Designing a minibinder for a cnidarian replication protein A 14 kDa subunit-like protein

A lysine stands out at this site as the only positive charge on a surface of aromatic, aliphatic and a few acidic side chains. The target is a replication protein A 14 kDa subunit-like protein from Cnidaria, possibly one domain of it, and the binder has 84 residues. All structures and binding effects here come from computation, and none has been measured.

Target: MEAKQYVNGAMLSSNIGRSVCAIGKVTSMNPNGMGFQIMLADGKIVKVQLEEQLDEPLEGYVQLIARVNRDTSLTAQNLVSFGSGEIDLEIFNKTLNTMTTYPEFFSNVPGVA

Starting binder: SVRPEQREDLIETLVLTVALANQLAVGPAAQLRNFLRQVHVPIARAFLGSEEKARRLVDELEYKRKEEGWSNEELAREAQRVFN

Co-folded model of the target and the binder:
Amino acid sequence: MEAKQYVNGAMLSSNIGRSVCAIGKVTSMNPNGMGFQIMLADGKIVKVQLEEQLDEPLEGYVQLIARVNRDTSLTAQNLVSFGSGEIDLEIFNKTLNTMTTYPEFFSNVPGVA
Amino acid sequence: SVRPEQREDLIETLVLTVALANQLAVGPAAQLRNFLRQVHVPIARAFLGSEEKARRLVDELEYKRKEEGWSNEELAREAQRVFN
Repeated sequence: MEAKQYVNGAMLSSNIGRSVCAIGKVTSMNPNGMGFQIMLADGKIVKVQLEEQLDEPLEGYVQLIARVNRDTSLTAQNLVSFGSGEIDLEIFNKTLNTMTTYPEFFSNVPGVA
Repeated sequence: SVRPEQREDLIETLVLTVALANQLAVGPAAQLRNFLRQVHVPIARAFLGSEEKARRLVDELEYKRKEEGWSNEELAREAQRVFN
């Protein structure tokens, strides 16, 4: 399995055209089941496009592999729900920001670019 | 080596990521937990200079959090003690 970079919303514009791993909270569902909005770790709300209609409503926290579109919306390639589990997005965001702020300690960490 | 202005932020990140990983038990959380381990081990290694010592400390902090219920503050004090 090829590792993807974990991102928050601020990192999307530098990853246009790439596939990334995003974790967030679903904030709304499109009525046709072909998309939703997700709040990423830094609080940015991003549109997610699906290629297949969802059979069940999507709620709570999810992890997705997605391509970053030119408008920084996401096209989902794989999506997994954490079920009733909660993810502390503030801690996760701090983790991402620490790696960005102190890159000298993380340059050899597999799965992080 | 860790500079003095980096110390508090890195220790806080180490402790918070240990606490977050403890909340991630099963299923899709395994990938995220593995990622978090790839963050807290490098942080500990930056202080200790040894991958083996870093992994042992991270394992101990995770055990204290999971099995003994240590608070974030208790974990931070232990990390600070070991890093001194």

The lysine is the target's K94, on a helix that also carries I91, F92, T95, T98 and M99. Target residues Y102, F105 and F106 lie at one end of the site, and Y6, I23 and F82 toward the other. The binder meets this surface mainly with helices 1 and 2 and the loop between them. The starting binder is the initial running best.

1. D9→F. In helix 1, the binder's D9 forms a salt bridge with target K94 and a hydrogen bond with target Y102. Swapping in phenylalanine is predicted to leave a weaker binder. The ring lies against target K94, T98 and Y102, but this contact apparently cannot repay the lost polar bonds. D9 stays.

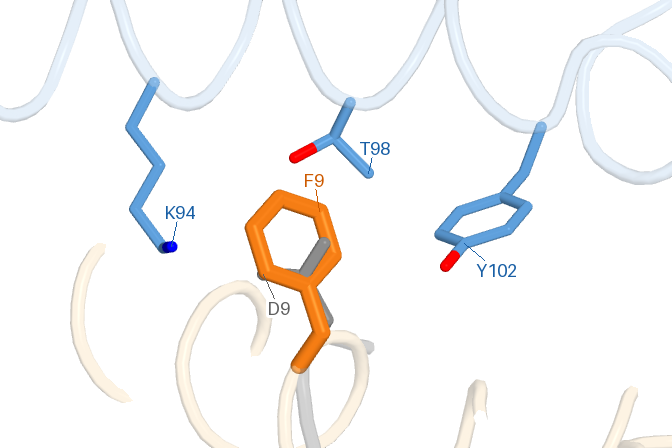
D9→F beside target K94, T98 and Y102, with the old side chain gray, the new one orange and target residues blue. Only one of the repeated predictions is pictured each time, with dashes for its possible hydrogen bonds; some don't hold up in repeat predictions, and the text doesn't count them.

2. L32→I. The binder's L32, in helix 2, nestles among target Y6, I23, I87 and F92. The variant's modelled affinity seems about the same as that of the running best. Isoleucine keeps target I23, gives up the others and takes over target F82 from binder A29. This hydrophobic patch may accept more than one arrangement. The swap is not kept.

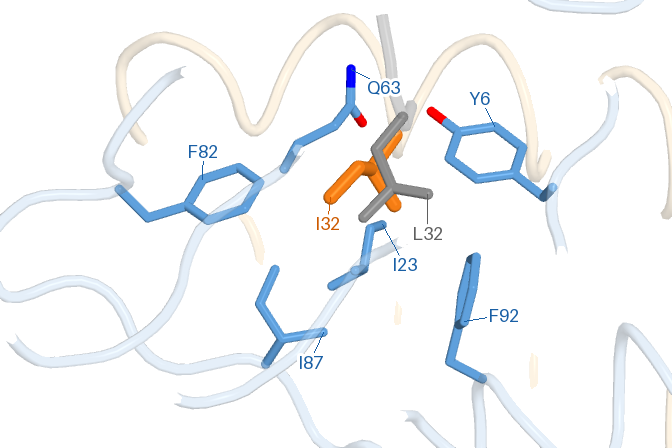
L32→I among target Y6, I23, F82, I87 and F92.

3. E12→Q and Q38→L. Binder E12, in helix 1, makes a salt bridge with target K94, and binder Q38, in helix 2, rests on target P110. The computed call for the pair is that binding is down. Both new side chains reach the same partners, but the salt bridge is gone and binder V39 loses target M99. The cost cannot be assigned to either swap, and both are dropped.

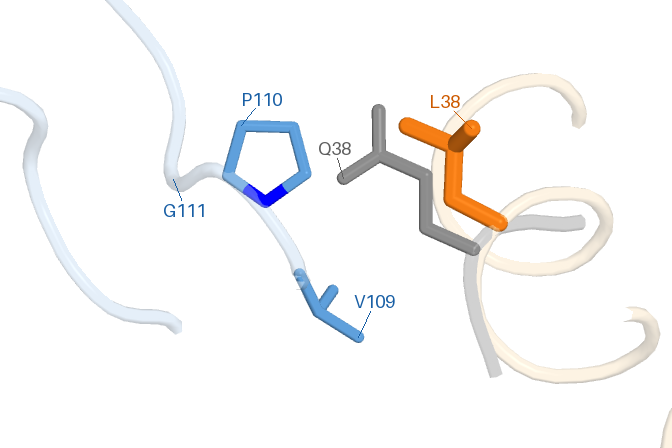
Q38→L beside target V109, P110 and G111.

4. L20→E. The binder's L20, in helix 1, covers target I91 and F92. Under this swap, the interface is expected to become neither stronger nor weaker. Glutamate holds I91, loses F92 and brings its negative charge near target D88, while binder Q31 picks up target V112. These changes look mostly unfavorable and do not explain the tolerance. L20 stays.

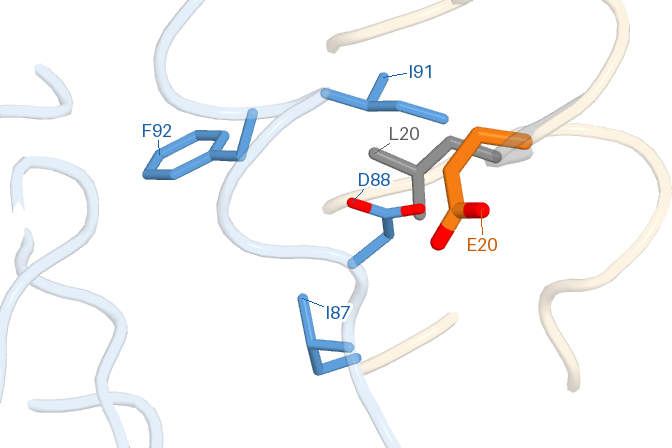
L20→E near target I87, D88, I91 and F92.

5. Q31→F. Early in helix 2, binder Q31 hydrogen-bonds to target Q63. Incorporating phenylalanine is predicted to leave affinity essentially unaltered. The ring only grazes target Y6 and Q63, while binder P28 loses target V80 and binder F35 loses target L96. The hydrogen bond therefore seems dispensable. The running best is unchanged.

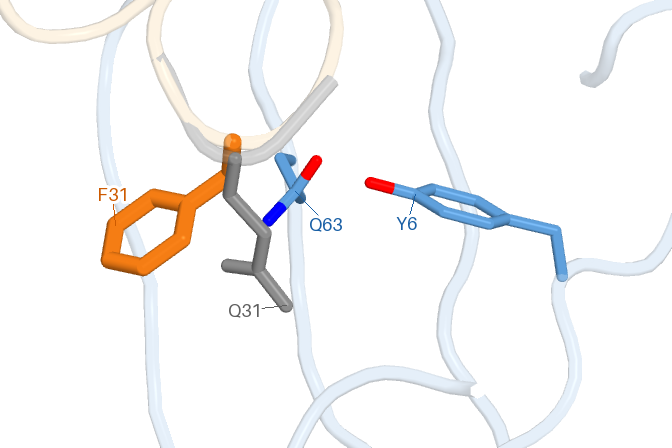
Q31→F beside target Y6 and Q63.

6. A29→V. In the loop before helix 2, binder A29 sits against target F82. Compared with the running best, the valine design shows a loss of predicted affinity. Valine finds no lasting partner, and binder L32 slips off target I87. A branched side chain may be too bulky to let this loop settle. A29 stays.

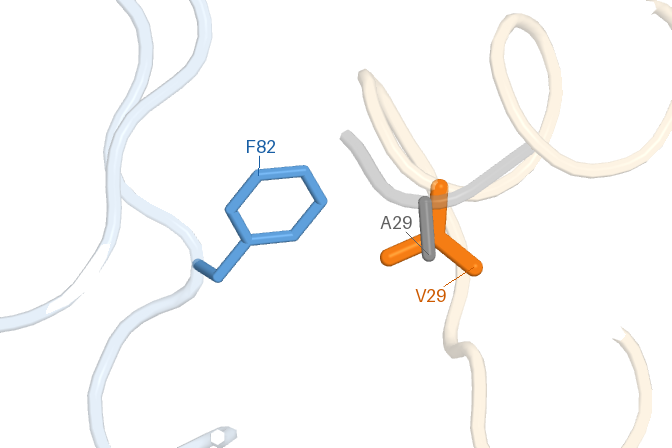
A29→V next to target F82.

7. L10→S. The binder's L10, in helix 1, leans on the rings of target Y102 and F105. Swapping in serine is expected to leave a far weaker binder. No reliable bound arrangement emerges, so its contacts cannot be described. A small polar side chain probably cannot supply the hydrophobic cover these rings need. L10 is retained.

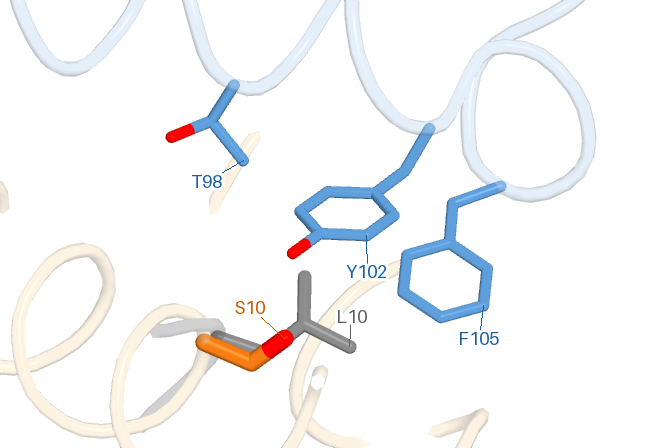
L10→S with target T98, Y102 and F105.

8. E12→L and L36→E. Binder E12 pairs with target K94, while binder L36, in helix 2, just brushes target T95. This design's computed affinity appears to match that of the running best. L12 lies along K94 without a salt bridge, and E36 has no stable partner. The binder's loop shifts: Q23 touches target I87 and hydrogen-bonds to the backbone of target D88, and L24 replaces P28 and A29 on target F82. Binder L32 also loses target I23. Gains and losses may cancel, and neither swap is kept.

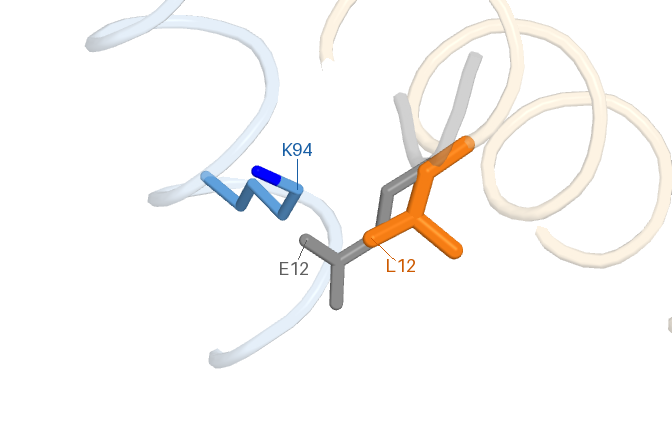
E12→L beside target K94.

9. F35→T. From helix 2, binder F35 reaches into a hydrophobic hollow formed by target Y6, F92, L96 and M99. The prediction for threonine is that binding is down. Of these partners it retains only Y6, which suggests it is too short to fill the space. F35 stays.

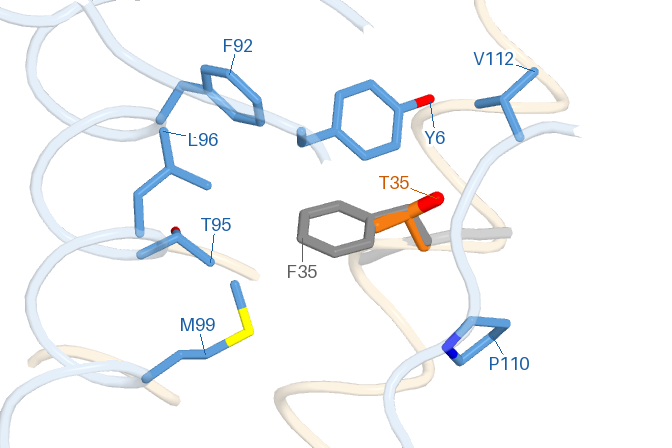
F35→T among target Y6, F92, T95, L96 and M99.

10. E12→D and R45→L. Binder E12 has its salt bridge to target K94, and binder R45, in helix 2, skims target F105. Under these swaps, the modelled interface is about as strong as before. The shorter D12 hardly reaches K94, L45 makes no persistent contact, and binder L10 loses target Y102. As in design 8, the E12 salt bridge goes without a net cost, so it is probably not essential. Neither swap is carried forward.

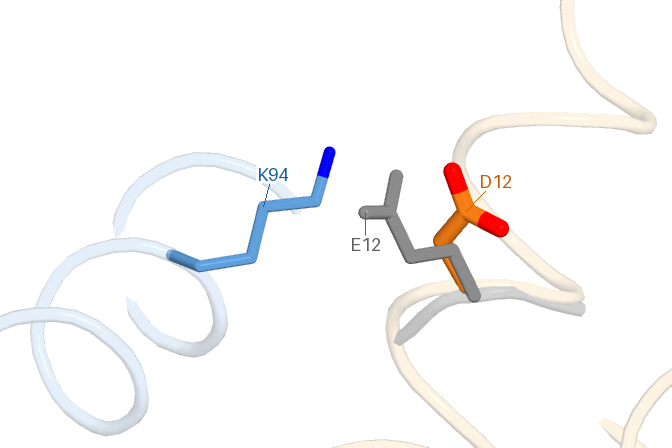
E12→D beside target K94.

11. Q6→N. Early in helix 1, binder Q6 lies against target Y102 and F105 and hydrogen-bonds to target E104. Incorporating asparagine is not expected to alter affinity appreciably. The shorter amide keeps only Y102. Binder V2 loses target F105, while binder L32 gains target F82. The contacts at this edge of the interface seem to contribute modestly. Q6 stays.

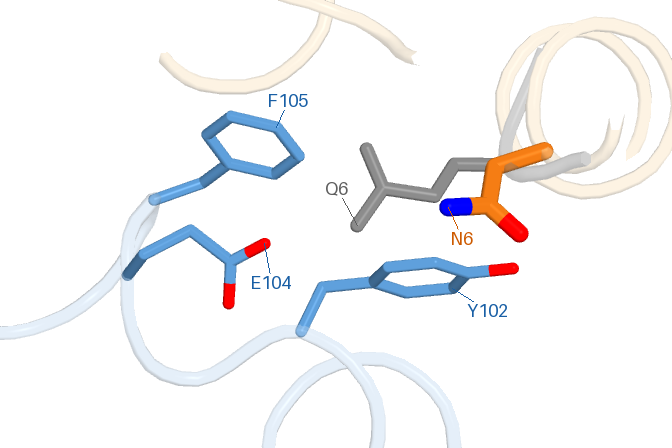
Q6→N near target Y102, E104 and F105.

12. L10→P. This swap again replaces the binder leucine that covers target Y102 and F105. Against the running best, the proline design shows a large loss of predicted affinity. P10 touches only Y102. Binder V2 loses target F105, and binder Q6 loses target Y102 and its bond to target E104, although binder V39 gains target V109. Like serine, proline lacks leucine's hydrophobic reach, and it may also distort helix 1. The swap is dropped.

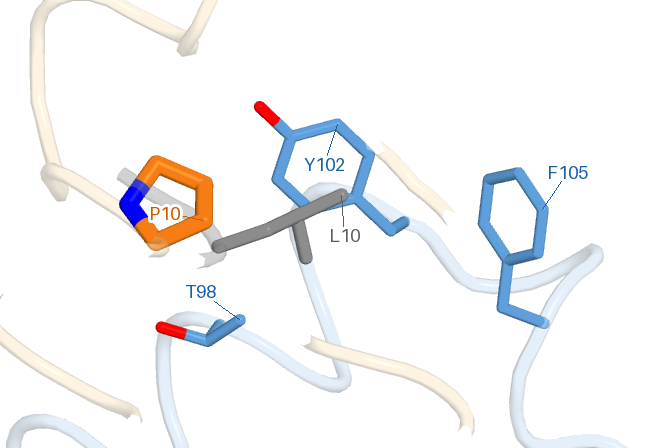
L10→P with target T98, Y102 and F105.

13. T13→Y and L32→V. Binder T13, in helix 1, fits against target T98 and hydrogen-bonds to it, and binder L32 occupies the patch around target I23 and F92. Swapping in both is computed to leave a much weaker binder. Y13 spreads over target K94, T98 and Y102 without the hydrogen bond, and V32 touches target I23 and F82. Binder D9 loses its salt bridge, and binder V39 loses target M99. Since V32 has the same partners as the tolerated I32, crowding by tyrosine is plausible, but neither swap is tested alone. Both are dropped.

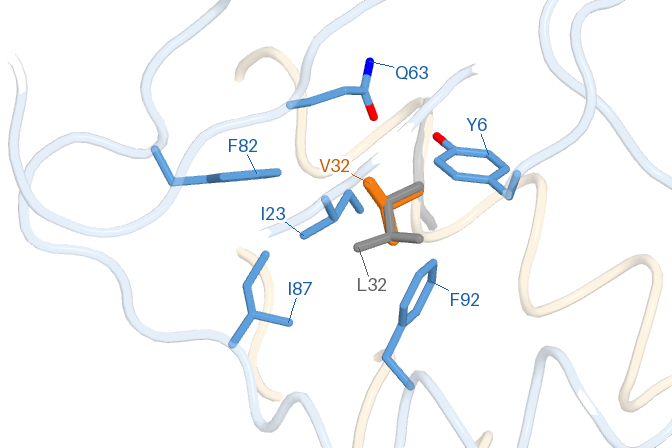
L32→V among target Y6, I23, F82, I87 and F92.

14. Q31→P. The binder glutamine near the start of helix 2 still hydrogen-bonds to target Q63. The proline variant's predicted affinity comes out higher than that of the running best. P31 makes only glancing contact with target Y6 and Q63, and binder P28 loses target V80. Phenylalanine did much the same without a gain, so the contacts do not explain the result. Proline often suits the first turn of a helix and may steady this one. This design becomes the running best.

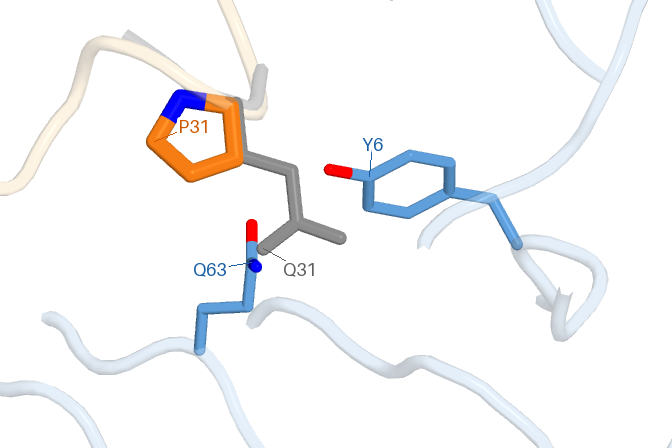
Q31→P beside target Y6 and Q63.

15. P42→A. Within helix 2, binder P42 rests on target F106. The computed call for alanine is that binding is sharply up. A42 keeps F106, while in helix 1 of the binder L10 gains target F106 and L16 gains target K94. Alanine restores a backbone NH that proline lacks, which may regularize helix 2 and let both helices seat better. The swap joins P31 in the running best.

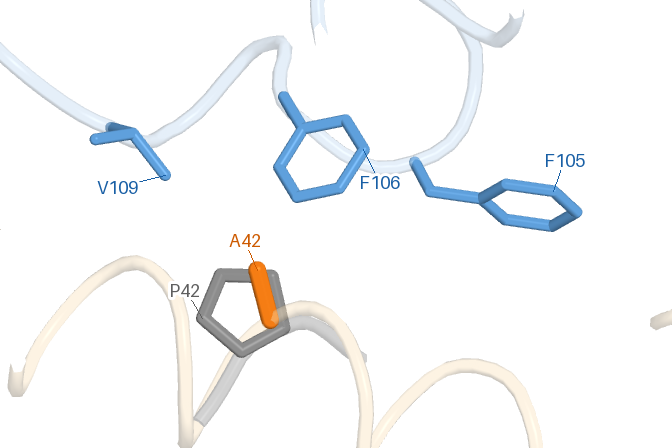
P42→A near target F105, F106 and V109.

16. I43→F. The next binder residue in helix 2, I43, also touches target F106. Under this swap, the modelled interface becomes far weaker. Phenylalanine keeps F106 and adds target T98, but binder D9 no longer lies against target Y102, binder F35 loses target F92, and binder V39 loses target T95. The larger ring probably wedges the surfaces apart. I43 stays.

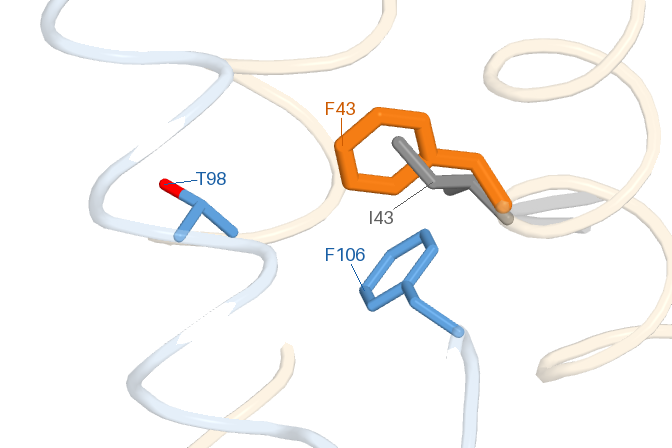
I43→F beside target T98 and F106.

17. L24→P and Q38→G. Binder L24, in the loop after helix 1, grazes target I87, and binder Q38 lies on target P110. Incorporating both swaps is predicted to boost affinity. P24 has no regular partner, and G38 only brushes target V109 and P110. Elsewhere in the binder, Q23 hydrogen-bonds to the backbone of target D88, A25 meets target G85 and P31 meets target V112. Meanwhile P28 loses target F82, L32 eases off target Y6, and V39 loses target M99. The benefit may come from reseating the loop and helix 2, but neither swap can be credited alone. Both are kept.

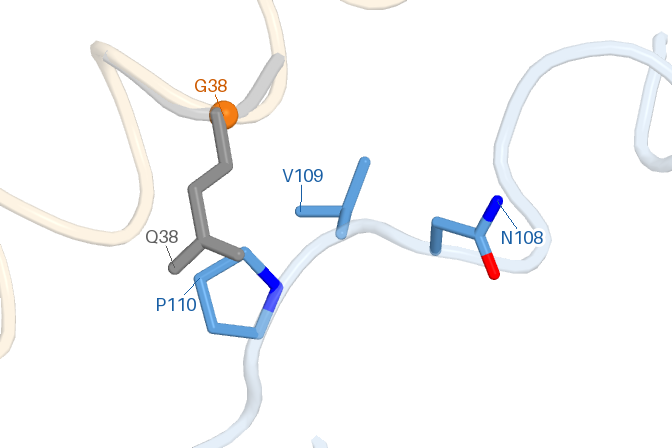
Q38→G beside target N108, V109 and P110.

The best design overall is design 17, which carries L24→P, Q31→P, Q38→G and P42→A. It is predicted to bind far better than the starting binder, with a confidently modelled interface.

Final binder: SVRPEQREDLIETLVLTVALANQPAVGPAAPLRNFLRGVHVAIARAFLGSEEKARRLVDELEYKRKEEGWSNEELAREAQRVFN

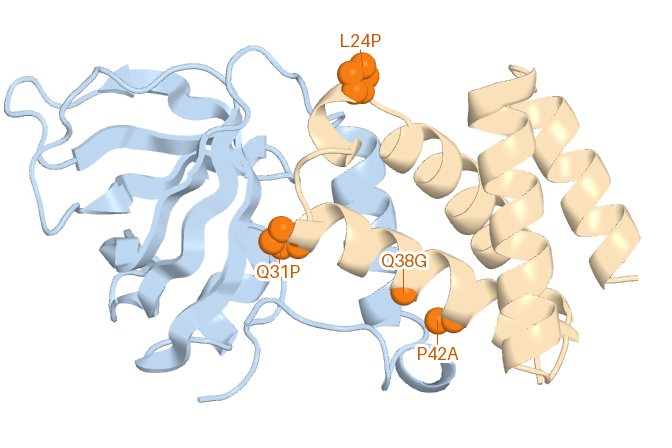
The whole final complex, with the target pale blue, the binder pale orange and the side chains that differ from the start as orange spheres.

The predictions favor a binder with well-fitted hydrophobic side chains: leucine at position 10 against target Y102, F105 and F106, and phenylalanine at 35 against target Y6, F92 and M99. Leucine or isoleucine serves at binder position 32, beside target I23. Among polar contacts, they favor binder D9 paired with target K94 and Y102. The bonds made by binder Q6, E12 and Q31 appear more expendable.

They also favor compact residues where the fit seems close: alanine at binder position 29 by target F82, and alanine at 42 and isoleucine at 43 by target F106. Backbone shape appears to matter too. Proline is favored at binder position 31, near a helix start, and at 24 in company with G38, but disfavored within the helices at 10 and 42. The changes to avoid are shrinking the binder's L10 or F35, trading D9 for an aromatic ring, adding bulk at 29 or 43, and combining Y13 with V32.